Interviewer: The target is a toxin YdaT family protein from Serratia fonticola.

Target sequence: MEFKHEELCAELEGWAAKAGWKLVTEKITAQHVARGGVLLKSLGGVTNADEFDRTLGYNKLFIQRSFREDSAVYRNKAKLLADAVLSALPAESREKLINPKSVNYLAAMAIRDFSVAITAVLLGCGDAAQKLNRVTDAVHALIPITQQLIS

Starting nanobody, numbered sequentially: QVQLQESGGGLVQPGGSLRLSCAASGDITSNTDFGWYRQAPGHQRELVAVKTGEDTSGYTESVKGRFTISRDNARKMVYLQMNSLKPEDTAVYYCNAEVYSGSFWDARADDYWGQGTQVTVSS

Predicted structure:
Amino acid sequence: MEFKHEELCAELEGWAAKAGWKLVTEKITAQHVARGGVLLKSLGGVTNADEFDRTLGYNKLFIQRSFREDSAVYRNKAKLLADAVLSALPAESREKLINPKSVNYLAAMAIRDFSVAITAVLLGCGDAAQKLNRVTDAVHALIPITQQLIS
Amino acid sequence: QVQLQESGGGLVQPGGSLRLSCAASGDITSNTDFGWYRQAPGHQRELVAVKTGEDTSGYTESVKGRFTISRDNARKMVYLQMNSLKPEDTAVYYCNAEVYSGSFWDARADDYWGQGTQVTVSS
Repeated sequence: MEFKHEELCAELEGWAAKAGWKLVTEKITAQHVARGGVLLKSLGGVTNADEFDRTLGYNKLFIQRSFREDSAVYRNKAKLLADAVLSALPAESREKLINPKSVNYLAAMAIRDFSVAITAVLLGCGDAAQKLNRVTDAVHALIPITQQLIS
Repeated sequence: QVQLQESGGGLVQPGGSLRLSCAASGDITSNTDFGWYRQAPGHQRELVAVKTGEDTSGYTESVKGRFTISRDNARKMVYLQMNSLKPEDTAVYYCNAEVYSGSFWDARADDYWGQGTQVTVSS
């Protein structure tokens, strides 16, 4: 792993805040089980709705405690889950952890910031200038990368 | 409430075997995970083996093929069979129970630990 535990925790919580813990738990469970992991319970083949809900609840809480509690036991569990979490994360979050200065990641962020800022300008939003400043910051982050691309 | 008591630790030569036992009492359910952890002096406590529910066992890489976790629900016992012991296996071994309850929105877990049993592998 080339990133800190705290950085992975932050990406996980950000993802869960946007997508909800149900989806997050399902995707992490699938990755963990596919890797032969035994810490989370398989959801495949569970046809009883109450059993599915209990199993999902178990997996959710297991993941949350592993990444939220600050003890050697839970840090060890988080380490054992880390590859599954990384693989399940949205591509943007995964790229941010693995290669935060990649041209693909920085370009994607610049494109998103530009789209948001132009929309705010066209709609007359009060925060349009703030959003344009984010575009300027994103361009400045890209400039050094283009200099590295020139051999 | 759950109480755990380990036994079976001791001194053994490299290549030897030990069987650790963990007697559980109190509110044990089928949705209780048992585990064995170990802690060597100057090191953090680490997972050794886990029994998730009744059917699934997992092991840390350093003990795979050498250690076997098992559960006897009738006797409320959890075992760790340790074969082909190495000096690196020297540690205090702790039994752990995690009692899970609830559904997705109200899930909760309670952790319980034994006092530990010393395992020493010395030539």

Designer: Every structure and binding effect here is computed, and none is measured.

Interviewer: The first round gives the binder glutamate in place of Asp55, which has no steady contact, and histidine in place of Ser103, which hydrogen-bonds to target Asp53. What happens?

Designer: Predicted affinity rises, and this becomes the baseline. Glu55 finds no steady partner either, while His103 hydrogen-bonds to target Asp50 and rests against Asp53 and Arg54. The ring reaches further, but either edit could be responsible.

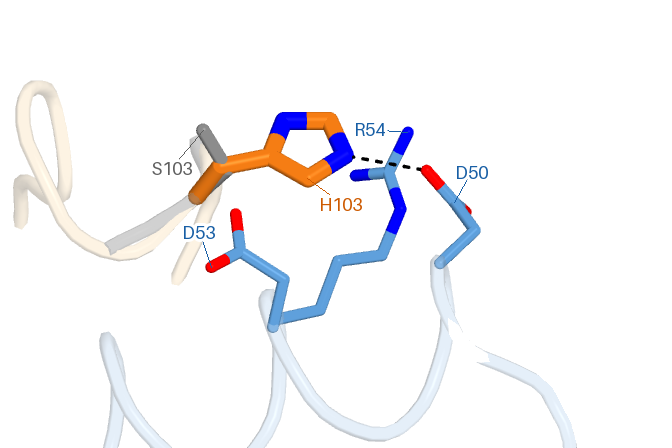
Histidine in place of Ser103 near target Asp50, Asp53 and Arg54, with the old side chain gray, the new orange and the target blue. Throughout, dashed lines are the polar contacts of just the one model drawn; some don't hold up in repeat predictions, and the text doesn't count them.

Interviewer: What about tyrosine in place of Glu98, which forms a salt bridge with target Lys77?

Designer: Predicted affinity rises, so the edit stays. Tyr98 lies against target Tyr58 and Phe62. Binder Tyr100 gains hydrogen bonds to the target backbone, though Thr52 loses one. Aromatic packing probably outweighs a salt bridge that must compete with water.

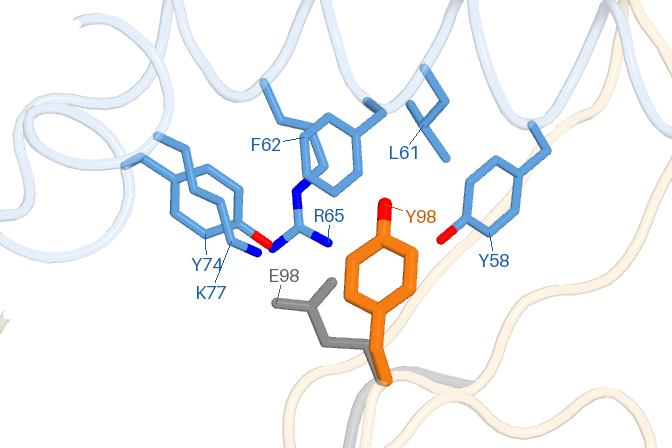
Tyrosine in place of Glu98, near target Tyr58, Phe62 and Lys77.

Interviewer: Next come arginine in place of Asp33, asparagine in place of Tyr100 and threonine in place of Asp111. On the target, Asp33 hydrogen-bonds to Tyr58, Tyr100 covers Gly57, Tyr58 and Leu61, and Asp111 pairs with Arg65 and Tyr74.

Designer: Predicted affinity falls sharply, and the baseline stands. There is no reliable pose to interpret, though losing an aromatic ring and two acids beside basic target residues is plausibly costly.

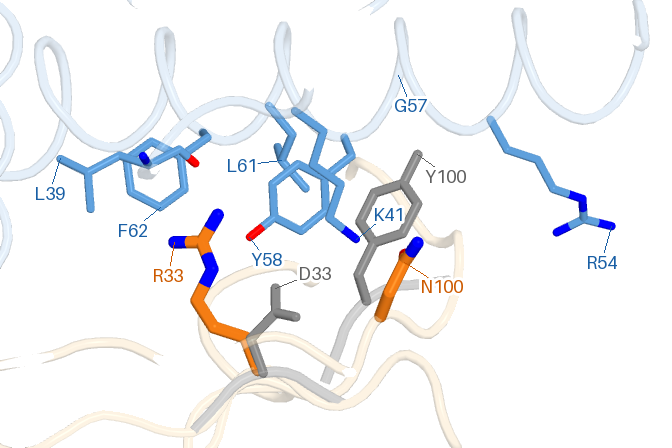
Asparagine in place of Tyr100 and arginine in place of Asp33, overlaid on the baseline pose near target Lys41, Tyr58 and Leu61.

Interviewer: And glutamate in place of Tyr98, serine in place of Arg108 and glutamate in place of Ala109? Tyr98 meets the target's aromatic pair, Arg108 grazes target Leu61, and Ala109's backbone hydrogen-bonds to target Arg65.

Designer: A large fall in predicted affinity rules them out. Glu98 and Glu109 form salt bridges with target Lys77 and Arg65 respectively, and Ser108 remains peripheral. The charge pairs apparently cannot replace the aromatic packing.

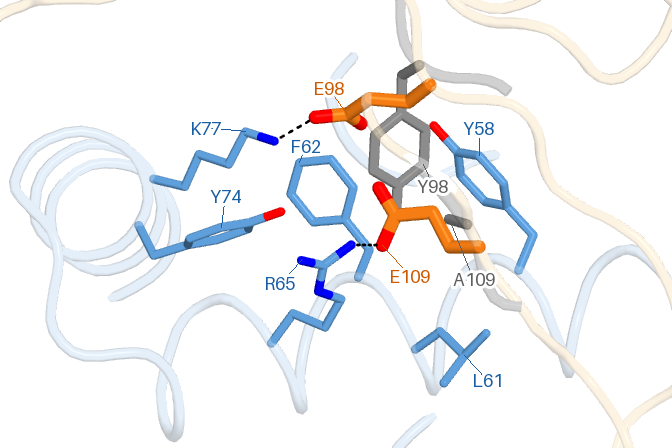
Glutamates in place of Tyr98 and Ala109, near target Tyr58, Phe62, Arg65 and Lys77.

Interviewer: This round has tyrosine in place of Thr56, which touches target Val38, glutamate in place of Tyr98 at the aromatic pair, and serine in place of His103, beside target Asp50.

Designer: Predicted affinity falls steeply, and nothing is kept. Tyr56 spreads across target Val38, Leu39 and Leu80, Glu98 engages target Tyr74 and Lys77, and Ser103 returns to target Asp53. Losing Tyr98 is again the likely cost, although it isn't isolated.

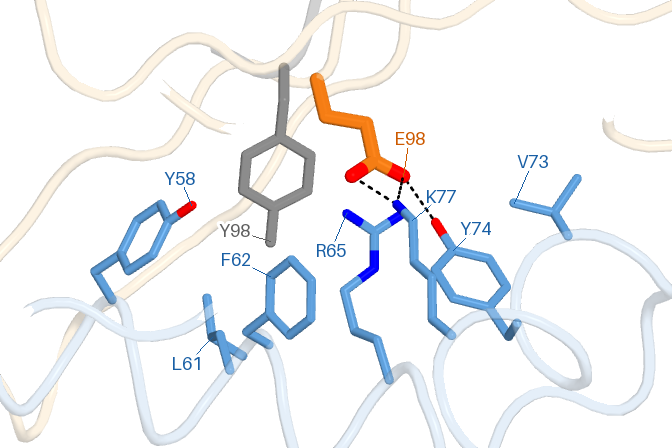
Glutamate in place of Tyr98, near target Tyr58, Phe62, Tyr74 and Lys77.

Interviewer: What about serine in place of His103 alone, given the histidine's contacts with target Asp50, Asp53 and Arg54?

Designer: Predicted affinity is about level, and the baseline keeps histidine. Serine's hydrogen bond to target Asp53 seems to serve as well, so the ring's contacts don't readily explain the first round's gain.

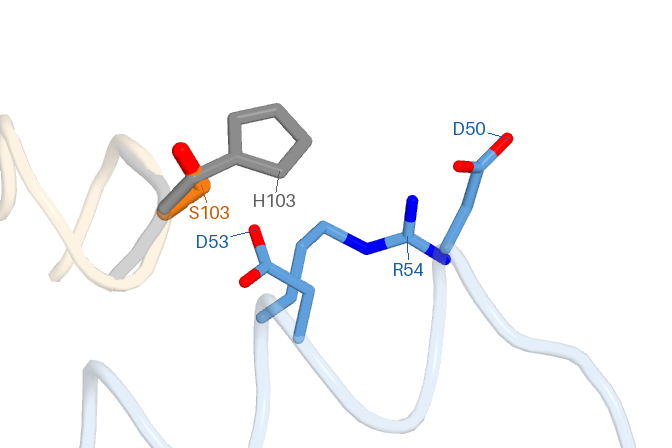
Serine in place of His103, near target Asp50, Asp53 and Arg54.

Interviewer: Now take tryptophan in place of Tyr100, aspartate in place of His103 and tryptophan in place of Ala109. The old residues' target partners include Tyr58, Asp50 and Arg65, respectively.

Designer: The set is dropped, since predicted affinity falls a long way. No dependable pose emerges. The tryptophans may crowd the interface, and aspartate may repel target Asp50 and Asp53.

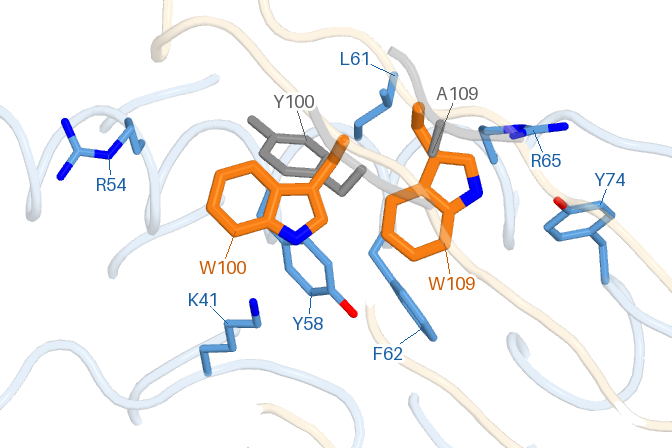
Tryptophans in place of Tyr100 and Ala109, near target Tyr58, Leu61 and Arg65.

Interviewer: How does threonine fare in place of Tyr98, which lies against target Tyr58 and Phe62?

Designer: Predicted affinity falls sharply, so tyrosine stays. Thr98 only brushes target Arg65. Binder Thr52 regains its hydrogen bond, but Tyr100 loses those to the backbone of target Arg54 and Tyr58. This suggests that Tyr98 both covers the aromatic patch and helps seat Tyr100.

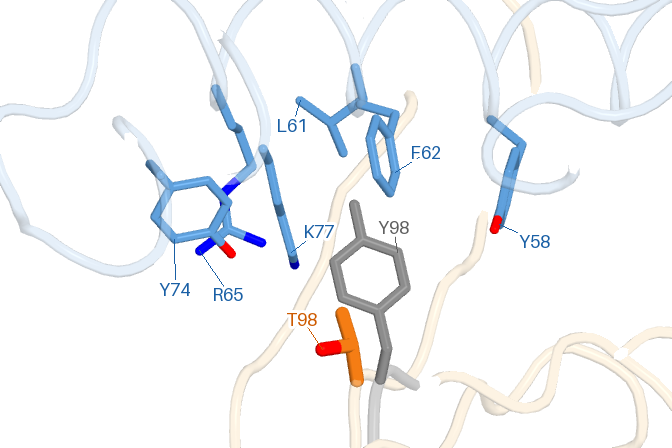
Threonine in place of Tyr98, near target Tyr58, Phe62 and Arg65.

Interviewer: What of leucines in place of Gly102 and Arg108, which only skim target Arg54 and Leu61, respectively?

Designer: Neither is kept, as predicted affinity falls heavily. Leu102 meets target Arg54 and Tyr58, Leu108 stays marginal, and binder Trp105 gains contacts with target Trp21, Lys22 and Leu56. Yet Tyr100 loses its hydrogen bonds to the target backbone, so the added packing may come from a distorted CDR3 loop.

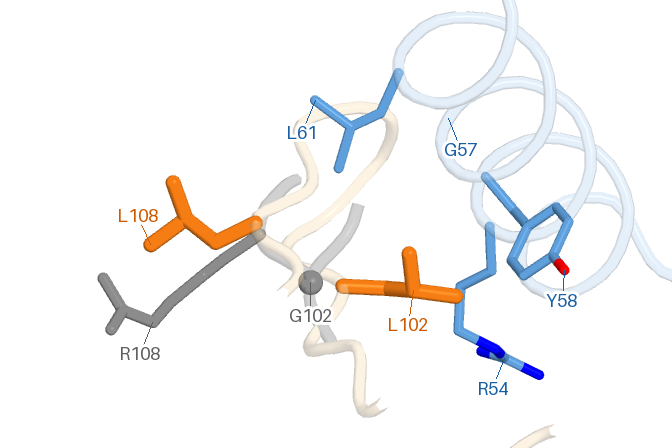
Leucines in place of Gly102 and Arg108, near target Arg54, Tyr58 and Leu61.

Interviewer: Next are tryptophan in place of Asn31, arginine in place of Ser57 and serine in place of His103. Asn31 has no steady partner, Ser57 grazes target Val38, and His103 hydrogen-bonds to target Asp50.

Designer: Predicted affinity rises, and all three enter the baseline. Trp31 lies across target Lys41, Arg54, Thr55 and Tyr58, Arg57 hardly touches the target, and Ser103 bonds to target Asp53. Binder Thr52 gains hydrogen bonds with target Val38 and Lys41. Tryptophan is a plausible contributor, since its broad ring suits long lysine and arginine side chains, but it isn't tested alone.

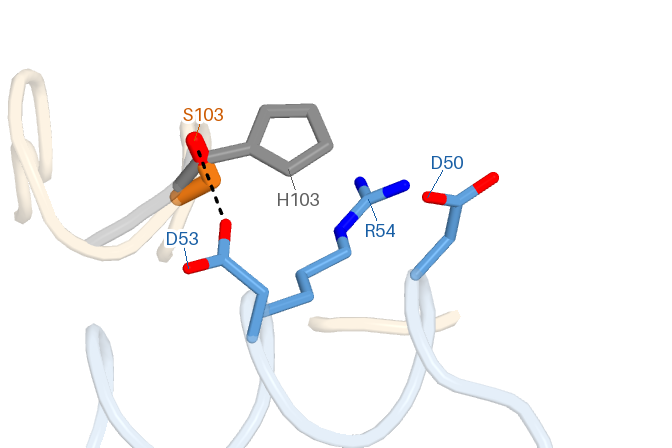
Serine in place of His103, beside target Asp50, Asp53 and Arg54.

Interviewer: And aspartate in place of Trp31 on that patch, with threonine in place of Arg57, at the edge of target Val38?

Designer: Predicted affinity falls, and the baseline holds. Asp31 forms a salt bridge with target Arg54, Thr57 remains marginal, and binder Thr52 loses its hydrogen bonds. Broad packing again seems preferable to a charge pair, though both edits may matter.

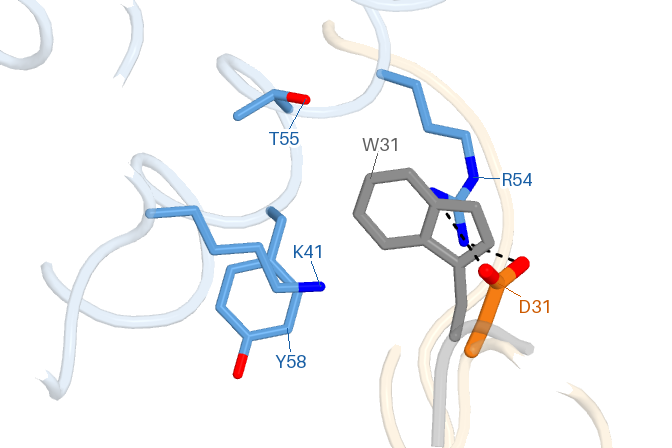
Aspartate in place of Trp31, near target Lys41, Arg54, Thr55 and Tyr58.

Interviewer: Consider threonine in place of Tyr98, at the aromatic pair, with alanine in place of Phe104, which nestles among target Trp21, Lys22, Leu56, Gly57 and Lys60.

Designer: There is a large fall in predicted affinity, and both are discarded. Ala104 keeps backbone hydrogen bonds, but its packing shrinks to target Leu56, while Thr98 scarcely reaches target Arg65. Removing the phenyl ring probably hurts, but Thr98 was already very costly alone.

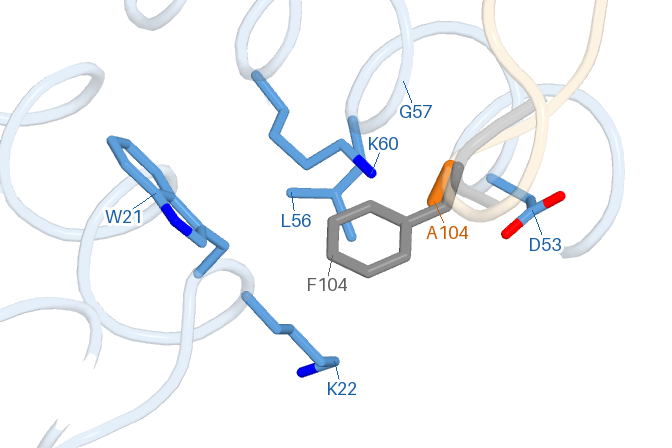
Alanine in place of Phe104, near target Trp21, Lys22, Leu56 and Lys60.

Interviewer: What about phenylalanine in place of Asp33, leucine in place of Thr52 and glutamine in place of Tyr100? On the target, Asp33 bonds with Lys41 and Tyr58, Thr52 with Val38 and Lys41, and Tyr100 with Arg54 and Tyr58.

Designer: Predicted affinity falls far below the baseline, which remains. The pose is too uncertain to give contacts. Stripping polar partners while removing the Tyr100 ring could explain it.

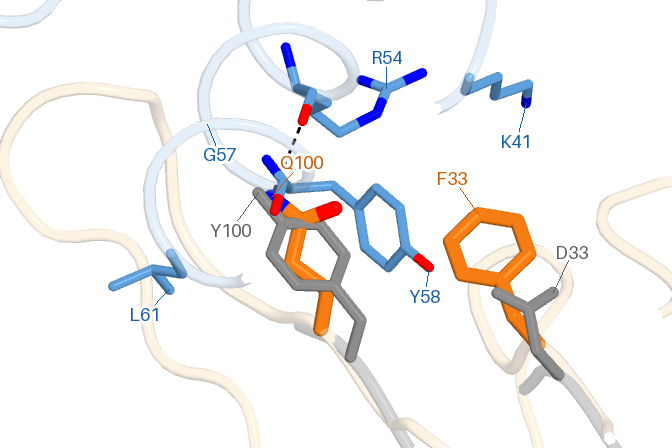
Glutamine in place of Tyr100 and phenylalanine in place of Asp33, near target Lys41, Tyr58 and Leu61.

Interviewer: This round puts arginine in place of Gly58, arginine in place of Ser103 and glutamate in place of Asp111. Gly58 skims target Val38, Ser103 bonds to target Asp53, and Asp111 pairs with target Arg65 and Tyr74.

Designer: Predicted affinity falls steeply, so none carries forward. Arg58 leans on target Val38. Arg103 pairs with target Asp50 but approaches the like charge of Arg54, and Glu111 moves its salt bridge to target Lys77. Binder Leu47 and Phe104 also lose contacts. Repulsion and a shifted fit may both contribute.

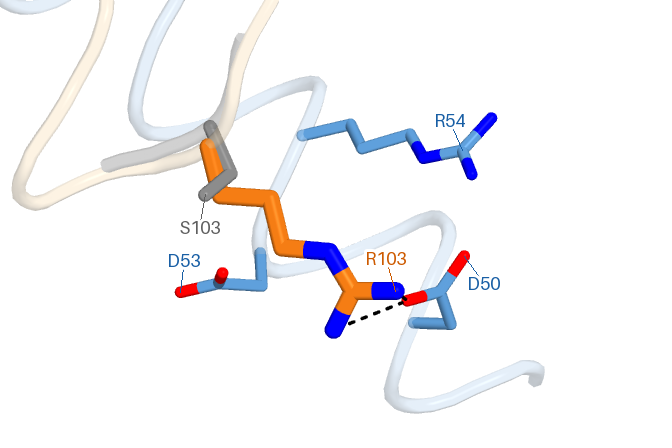
Arginine in place of Ser103, near target Asp50, Asp53 and Arg54.

Interviewer: And leucine in place of Gly102 alone, where glycine just brushes target Arg54?

Designer: Predicted affinity falls sharply, and glycine stays. Leucine makes little contact itself. Binder Asp111 gains a salt bridge with target Lys77, but Tyr100 and Ser103 lose hydrogen bonds to target Arg54 and Asp53, and Phe104 leaves target Trp21. Glycine probably permits a loop shape that leucine cannot adopt.

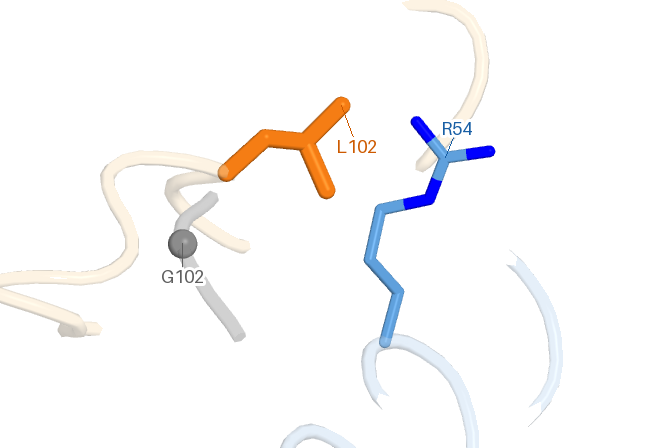
Leucine in place of Gly102, near target Arg54.

Interviewer: Which design comes out best?

Designer: The tenth round's, with predicted affinity far above the start. It carries Trp31, Glu55, Arg57 and Tyr98, with position 103 back to serine.

Its sequence: QVQLQESGGGLVQPGGSLRLSCAASGDITSWTDFGWYRQAPGHQRELVAVKTGEETRGYTESVKGRFTISRDNARKMVYLQMNSLKPEDTAVYYCNAYVYSGSFWDARADDYWGQGTQVTVSS

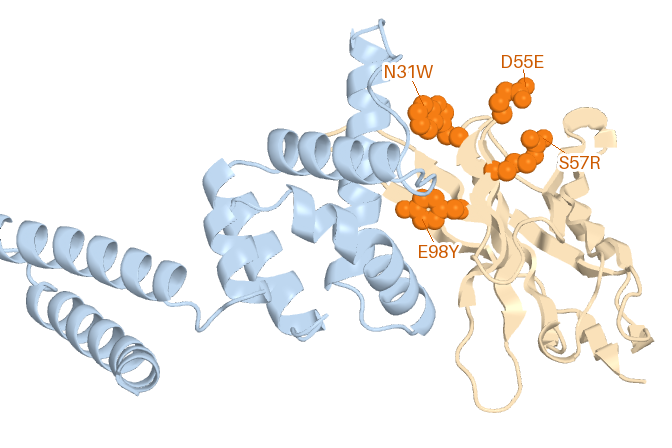
The final complex, with the target pale blue, the binder pale orange and side chains that differ from the start as orange spheres.

Interviewer: So what does this target want from a binder?

Designer: The predictions favor aromatic rings around target Tyr58. Binder Tyr98 has the clearest support, while Trp31, Tyr100 and, over by target Trp21, Phe104 are supported by their contacts and by combined edits. The favored design also keeps short acids at 33 and 111, facing target Lys41 and Arg65, and a hydrogen-bonding threonine at 52. Position 102 prefers glycine, and 103 accepts serine or histidine.

The predictions argue against trading those rings for salt bridges or smaller side chains and, less certainly, against a charge at 103. They also disfavor bulk at 102, where a residue that hardly touches the target appears to position its neighbors.